Substitutions in an antibody Fv against a Vibrio helix-turn-helix domain protein

The target was a helix-turn-helix domain protein from Vibrio, possibly a single domain of it: MKTNEHEQQSEPLYISDEQIRDLLDISQPTLWRLTKNGGLPESISGMRGKRPYAKFKAWAIERGMMTATQFLRL

The starting Fv, numbered sequentially along each chain, was: VH: EVQLVESGGGLVQPGGSLRLSCAASGFNFSSYIMNWVRQAPGKGLEWVGQIYTKNGVTTTHYAESVKGRFTISRDDSKNSLYLQMNSLKTEDTAVYYCARSPPLIKSLNYWGQGTTVTVSS VL: DIVMTQTPLSLSVTPGQPASISCKSSQSLVDIYDITLLNWVLQKPGQSPQRLIYEASARASGVPDRFSGSGSGTDFTLKISRVEAEDVGVYYCMQSLSPITFGQGTKLEIK

Computed backbone of the complex, before any changes:
């Protein structure tokens, strides 16, 4: 059975700080500094440690840190 | 898992040429800066050069010691990094490593096992 | 190029004792994102180099907590709180702010 053809999922709504650190290979203090001074999208109001996935993706692609195909594999 | 496997090392005479390859797997190759680093016998690590692509533009940089003689290239469709070495000198004798850098922190976060190049008469 | 200077170049340590390695850069390693681009690399005997510390003080995955990095600007230190036999090898500091350069290496041996 081929699961890829039966699993068509929308993009996640959220991405966690841990997921961002793993994707970008950065420390937590660096994640906080990029949020403060580097334009990294802030955590969603009322949702601690969760950030808008679409905004993060756009931010990372714009800065050349990740490609669109990289996000398709997430 | 991230894997980097170098190949193409061997014995070559001074003035000769050799082409090294690095096969990458376990990550999106096109999104990373790729590096060559070498280590002469009994010596420390020496960065050779790097290649990256940003906004569709591919850029290379080289250590002064190899500029004009070595060329780094990549084939993203084959997940492969290359080092073309021309006009080889005895001081180019070394183990050659490929190493991956994320674009932001530029740390060499994964290294291959190395391939040995010996330049000798 | 940024010159990286390590001291000492050789270190012989009794098992269980601490070790400390200094690295100095010829200029600040802080980038435009306020990230310190200082790394420590370990090459164990007969092995490829492996990343130990990045961002001056962040441990790479799988690195024991007896390893710690510190420092800022141009002066950096790697400490091993209790040296074990598996820690033998050559330790390099490395900067990644401009064209990558390495320190000379510090050989750690057990006595």
């Amino acid at each position: 059975m081929k699961t890829n053809e039966h699993e068509q999922q929308s993009e996640p709504l959220y991405i966690s700080d841990e997921q961002i650190r793993d994707l970008l290979d950065i420390s937590q203090p660096t994640l906080w500094r990029l949020t403060k001074n580097g334009g990294l999208p802030e955590s969603i109001s009322g949702m601690r440690g969760k950030r808008p996935y679409a905004k993060f993706k756009a931010w990372a692609i714009e800065r050349g840190m990740m490609t669109a195909t990289q996000f398709l594999r997430l | 898992e991230v894997q980097l496997v170098e190949s193409g090392g061997g014995l070559v005479q001074p003035g000769g040429s050799l082409r090294l390859s690095c096969a990458a797997s376990g990550f999106n190759f096109s999104s990373y800066i790729m590096n060559w680093v070498r280590q002469a016998p009994g010596k420390g690590l020496e960065w050779v050069g790097q290649i990256y692509t940003k906004n569709g533009v591919t850029t290379t940089h080289y250590a002064e010691s190899v500029k004009g003689r070595f060329t780094i290239s990549r084939d993203d469709s084959k997940n492969s990094l290359y080092l073309q070495m021309n006009s080889l000198k005895t001081e180019d004798t070394a183990v050659y490593y490929c190493a991956r850098s994320p674009p932001l922190i530029k740390s060499l976060n994964y290294w291959g096992q190395g391939t040995t190049v010996t330049v000798s008469s | 190029d940024i010159v990286m200077t390590q001291t000492p170049l050789s270190l012989s340590v009794t098992p269980g004792q601490p070790a400390s390695i200094s690295c100095k850069s010829s200029q600040s390693l802080v980038d435009i994102y306020d990230i310190t681009l200082l790394n420590w690399v370990l090459q164990k005997p007969g092995q490829s180099p492996q990343r130990l510390i990045y961002e001056a003080s962040a441990r790479a995955s799988g690195v024991p907590d007896r390893f710690s990095g510190s420092g800022s600007g141009t002066d950096f230190t790697l400490k091993i709180s209790r040296v074990e036999a598996e820690d033998v090898g050559v330790y390099y500091c490395m900067q990644s702010l401009s064209p990558i350069t390495f320190g000379q290496g510090t050989k750690l041996e057990i006595k």

All structures and binding outcomes described here were computed, not measured.

Round 1 tried heavy Lys54→Tyr + Asn55→Asp in CDR-H2, where neither original residue had a steady contact with the target. The predicted effect was positive, and the variant became the working design. Heavy Tyr54 hydrogen-bonded to the backbone of target Glu62 and lay against Arg63 and Gly64, while heavy Asp55 found no lasting partner. The ring probably offered this stretch a broad surface that the flexible lysine had not, although this round alone could not separate the two substitutions.

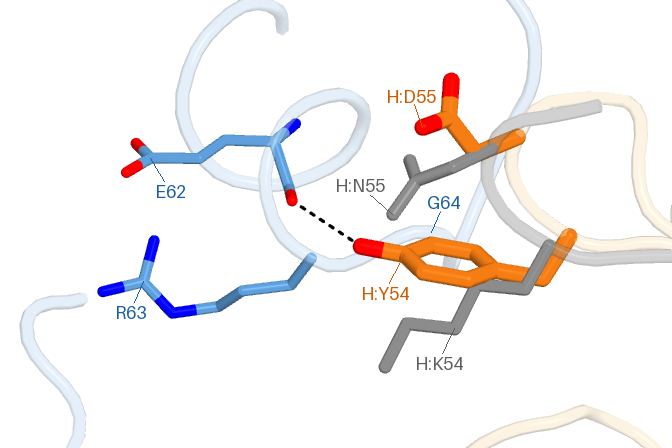
Heavy Lys54→Tyr + Asn55→Asp, with old side chains in gray, new ones in orange, and target Glu62, Arg63 and Gly64 in blue. Only one of the repeated predictions is pictured each time, with dashes for its possible hydrogen bonds; the description keeps to bonds found in a majority of the models.

Round 2 made heavy Pro102→Lys in CDR-H3, where the proline had rested on target Asp25. Predicted affinity was much higher, and the substitution was carried forward. The lysine kept the contact with target Asp25, extended along Leu23 and Leu24, and hydrogen-bonded to the Leu23 backbone. Lysine plausibly suited this spot because its methylenes can cover leucines while its amine reaches a carbonyl. Removing the proline may also have let the loop resettle, since heavy Pro103 came away from target Met65 and heavy Leu104 regained a contact with target Ile26 that it had lost in round 1.

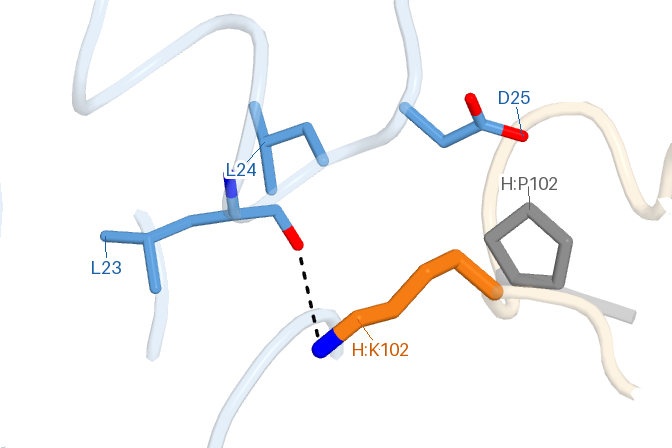
Heavy Pro102→Lys beside target Leu23, Leu24 and Asp25.

Round 3 moved to CDR-H1 with heavy Asn28→Pro + Ser31→Thr. In the working design, the asparagine only grazed target Arg73, and the serine sat against target Gln70. The pair was predicted to be neutral and was not kept. The threonine touched Gln70 as the serine had, and the proline made no steady contact, so apparently little was gained or given up.

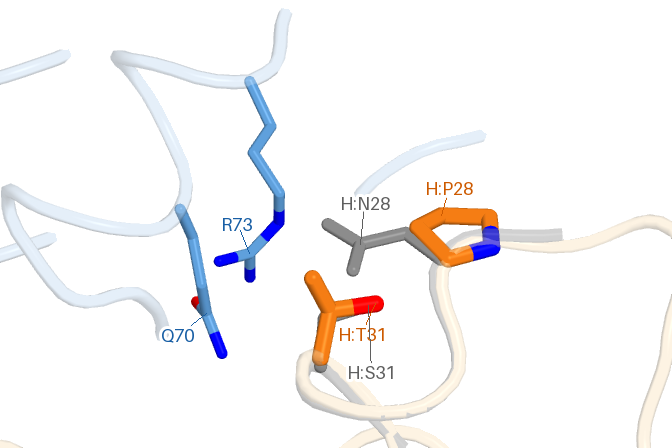
Heavy Asn28→Pro + Ser31→Thr with target Gln70 and Arg73.

Round 4 tested heavy Ile105→Asn in CDR-H3, where the isoleucine lay against target Asp25. The modelled interaction got weaker, so the isoleucine stayed. The asparagine still touched Asp25 and even added a hydrogen bond to its backbone. A likely explanation is that this bond did not repay the cost of stripping water from an amide and giving up a branched nonpolar surface.

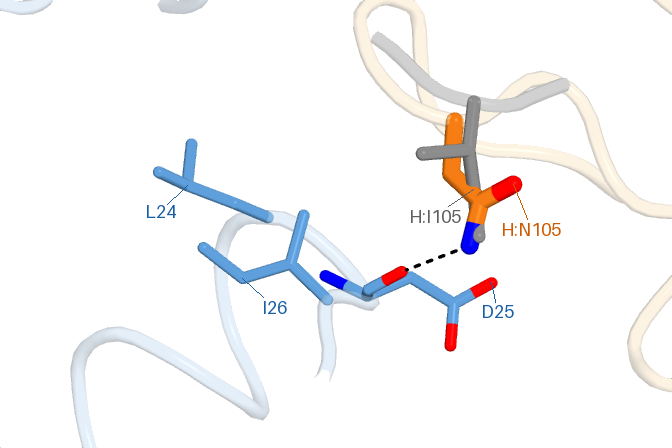
Heavy Ile105→Asn near target Leu24, Asp25 and Ile26.

Round 5 introduced heavy Tyr32→Phe at a CDR-H1 position with no persistent target contact. It was predicted to be harmless, and the working design was unchanged. The phenylalanine did not engage the target either, which suggested that the missing hydroxyl had contributed little.

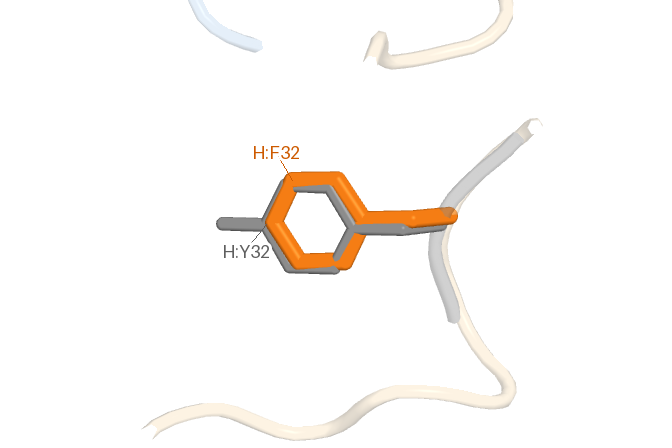
Heavy Tyr32→Phe, with no target residue near enough to be drawn.

Round 6 tried heavy Ile105→Lys, again replacing the isoleucine that leaned on target Asp25. The predicted effect was strongly negative, and the variant was dropped. The lysine formed a salt bridge with Asp25, hydrogen-bonded to its backbone and touched target Ile26, while heavy Leu104 lost its own contact with Ile26. The added contacts did not explain the result. Burying a charge may have been costly, particularly when light Arg51 already paired with that aspartate. Together with round 4, this pointed to a preference for a nonpolar side chain here.

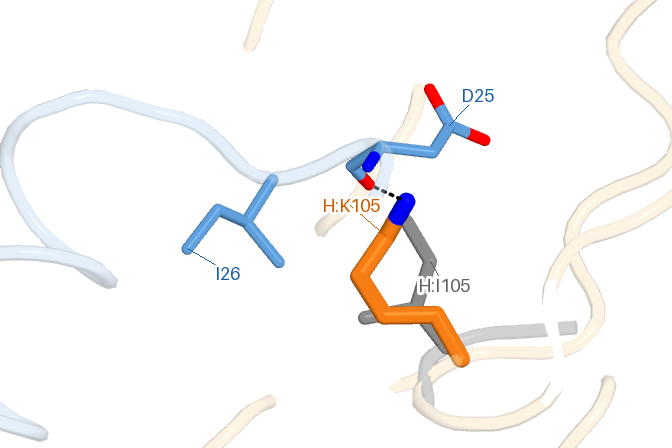
Heavy Ile105→Lys beside target Asp25 and Ile26.

Round 7 combined heavy Ser30→Val + light Tyr54→Pro. The CDR-H1 serine had hydrogen-bonded to target Arg73, and the framework tyrosine had covered target Ile26 and Ser27. Predicted affinity was about the same, and neither substitution was retained. The valine rested against Arg73 without the hydrogen bond, and the proline had no steady hold on the target. Both original interactions therefore seemed dispensable, though opposing effects could have cancelled.

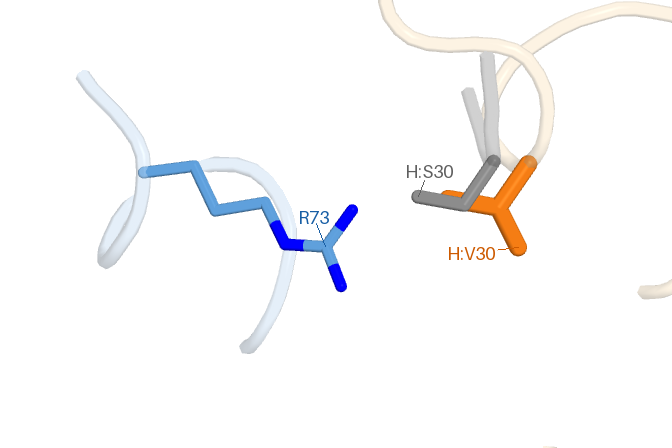
Heavy Ser30→Val next to target Arg73.

Round 8 paired heavy Asn109→Tyr + light Tyr54→Phe. The asparagine, in CDR-H3, had sat against target Asp25 and hydrogen-bonded to it, while the light-chain tyrosine had touched target Ile26 and Ser27. The combination was predicted to be highly deleterious and was discarded. Light Phe54 preserved the ring's contacts, whereas heavy Tyr109 touched Asp25 but made no hydrogen bond. Since even proline had been tolerated at light position 54, suspicion fell on exchanging a compact amide for a bulky ring, although that change was not tested alone.

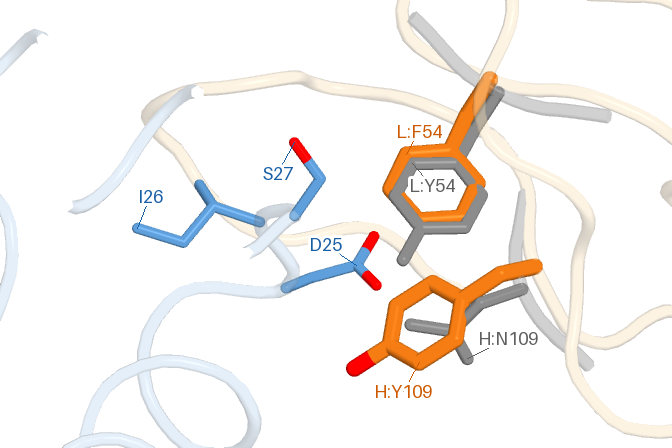
Heavy Asn109→Tyr + light Tyr54→Phe with target Asp25, Ile26 and Ser27.

Round 9 made heavy Leu104→Ile + Asn109→Val within CDR-H3. The leucine had contacted target Ile26 and Met65, and the asparagine had its hydrogen bond to target Asp25. The modelled interaction became far weaker, and the working design stood. Heavy Ile104 kept Met65 but lost Ile26, and heavy Val109 scarcely reached Asp25. Other contacts shifted too, with heavy Lys102 leaving target Leu24 and light Tyr33 leaving target Leu34. Valine's side chain cannot donate a hydrogen bond, and two new β-branched residues may have reshaped the loop, but the loss could not be assigned to either one.

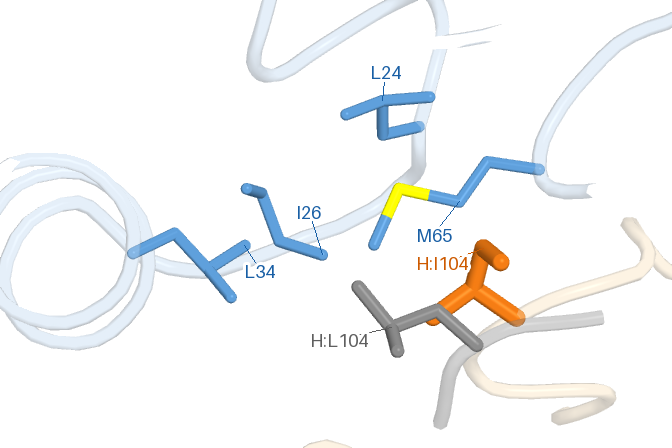
Heavy Leu104→Ile among target Leu24, Ile26, Leu34 and Met65.

Round 10 tested light Pro99→Leu in CDR-L3, where the proline had no stable contact with the target. The predicted effect was negligible, and the proline was kept. The leucine also found no partner, presumably because this position lay outside the binding surface.

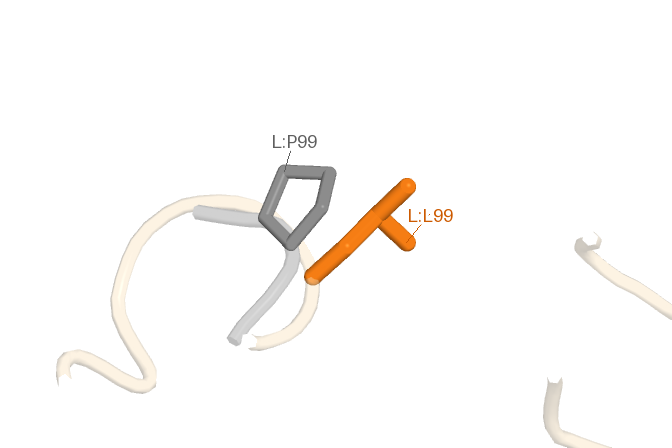
Light Pro99→Leu, with no target residue close enough to appear.

Round 11 tried heavy Asn109→Arg + light Tyr33→Leu. The asparagine had been bonded to target Asp25, and the CDR-L1 tyrosine had lain against target Leu34 and Met65. Predicted affinity was much lower, so both were set aside. The arginine made salt bridges with target Asp22 and Asp25, but the leucine held none of the tyrosine's contacts, and heavy Lys102 again came off target Leu24. The long arginine may have disturbed CDR-H3, the lost aromatic packing may have mattered, or both. Tyrosine, valine and arginine at heavy position 109 had each accompanied a large predicted loss, though always alongside another substitution.

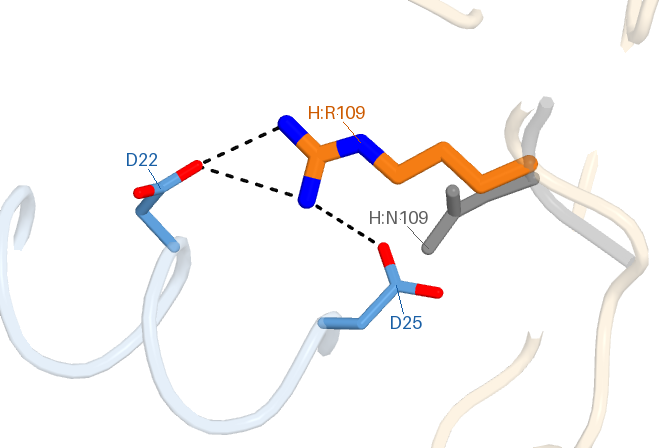
Heavy Asn109→Arg with target Asp22 and Asp25.

Round 12 introduced light Asp34→Tyr in CDR-L1, where the aspartate only brushed target Arg33 in the working design. It was predicted to be neutral and was not adopted. The tyrosine's contact with Arg33 was just as marginal. The aspartate had formed a salt bridge there in the starting model, but its charge now seemed to matter little.

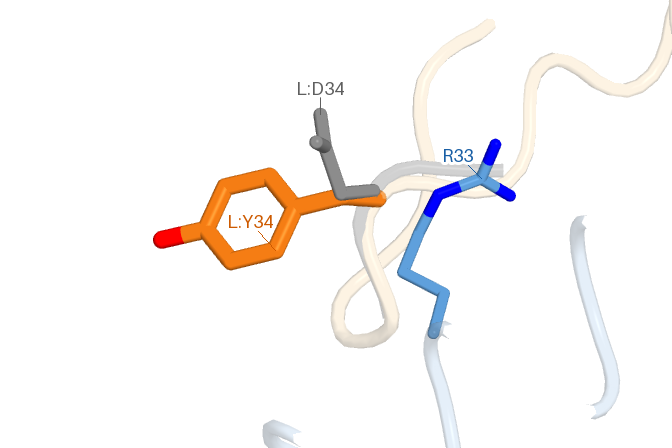
Light Asp34→Tyr near target Arg33.

Round 13 made light Asp34→Trp, replacing the same aspartate at the edge of target Arg33. The modelled interaction was essentially unchanged, and the aspartate remained. An indole can stack on an arginine, but this one hardly met it, which suggested a peripheral position with room for quite different side chains.

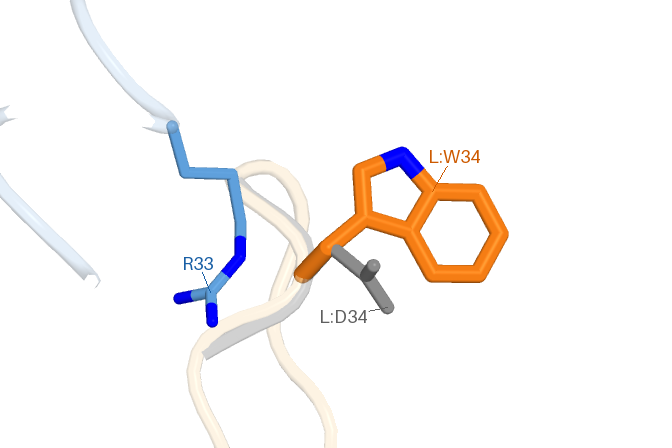
Light Asp34→Trp near target Arg33.

Round 14 tested heavy Asp55→Asn, restoring the starting residue where the aspartate made only glancing contact with target Thr67. The reversal was predicted to be harmless, and the working design kept its aspartate. The asparagine touched Thr67 just as lightly. With the charge making no evident difference in this background, heavy Tyr54 was the likely source of the gain in round 1.

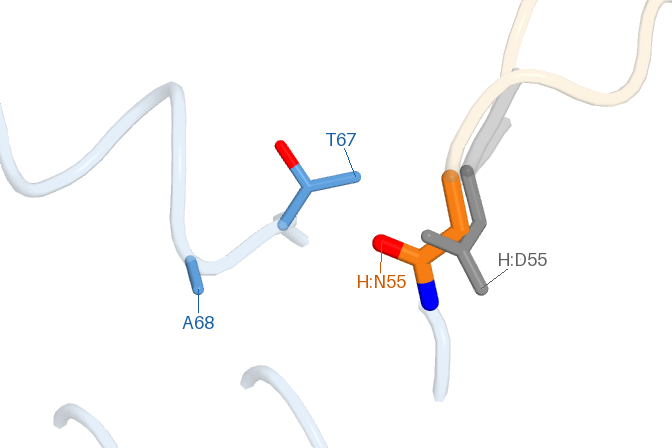
Heavy Asp55→Asn beside target Thr67 and Ala68.

Round 15 combined heavy Tyr54→Leu + light Glu55→Lys. In the working design, the tyrosine hydrogen-bonded to the backbone of target Ile61 and rested on Gly64 and Thr67. The CDR-L2 glutamate hydrogen-bonded to the backbone and side chain of target Ser27, and to target Thr30. The pair was predicted to be very harmful and was rejected. The variant could not be placed reliably on the target, so no new contacts could be read. A lysine side chain cannot accept hydrogen bonds as a carboxylate does, and leucine lacks the tyrosine's ring and hydroxyl, so either or both could have been responsible.

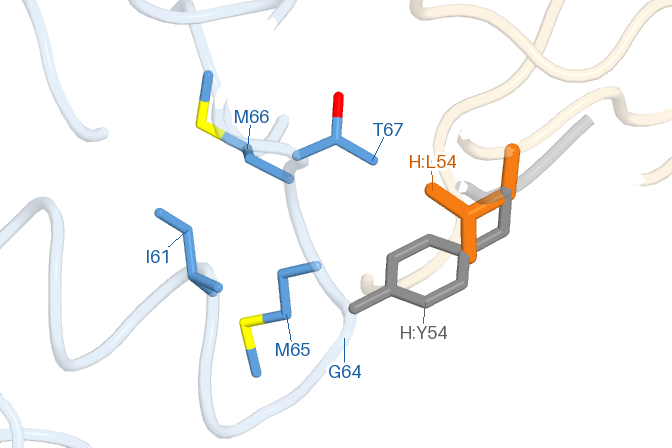
Heavy Tyr54→Leu, laid onto the working design's pose, with target Ile61, Gly64, Met65, Met66 and Thr67.

The best design overall was the one from round 2, carrying heavy Lys54→Tyr + Asn55→Asp + Pro102→Lys. Its predicted affinity was much higher than that of the starting Fv, and its interface was modelled with confidence.

Its sequence was: VH: EVQLVESGGGLVQPGGSLRLSCAASGFNFSSYIMNWVRQAPGKGLEWVGQIYTYDGVTTTHYAESVKGRFTISRDDSKNSLYLQMNSLKTEDTAVYYCARSKPLIKSLNYWGQGTTVTVSS VL: DIVMTQTPLSLSVTPGQPASISCKSSQSLVDIYDITLLNWVLQKPGQSPQRLIYEASARASGVPDRFSGSGSGTDFTLKISRVEAEDVGVYYCMQSLSPITFGQGTKLEIK

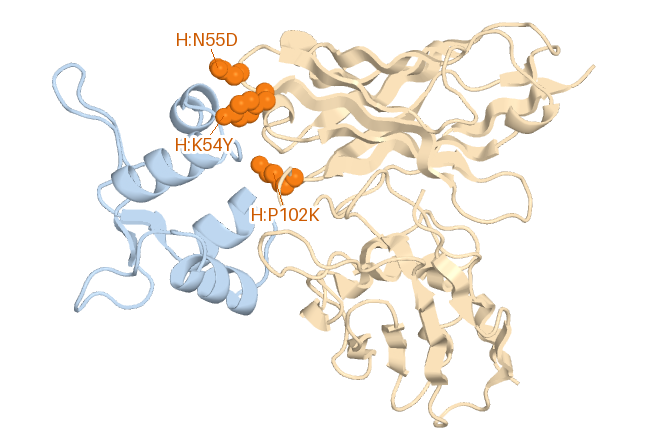
The whole final complex, with the target in pale blue, the Fv in pale orange and the side chains that differ from the start as orange spheres.

The predictions favored a binder that surrounded the target stretch from Leu23 to Ser27, centered on Asp25. The clearest gain came from lysine at heavy position 102, long enough to lie along the target leucines and reach the backbone. Target Asp25 was also met by a salt bridge from light Arg51, nonpolar packing from heavy Ile105 and a hydrogen bond from heavy Asn109, where a small polar side chain appeared preferable. Around this center, the favored arrangement had heavy Tyr54 against the target segment from Ile61 to Thr67, heavy Leu104 and light Tyr33 on the hydrophobic surface of target Ile26, Leu34 and Met65, and light Glu55 accepting hydrogen bonds from target Ser27 and Thr30. The evidence for those four residues, as for heavy Asn109, came from paired substitutions, and light Arg51 was never varied.

The predictions disfavored asparagine or lysine at heavy position 105, even though both added polar contacts, as well as every variant that replaced heavy Asn109 and the joint loss of heavy Tyr54 and light Glu55. Both variants that added a salt bridge to target Asp25 had much lower predicted affinity. The substitutions tried at heavy positions 28, 30, 31, 32 and 55 and light positions 34 and 99 appeared to be tolerated without benefit, as did proline at light position 54.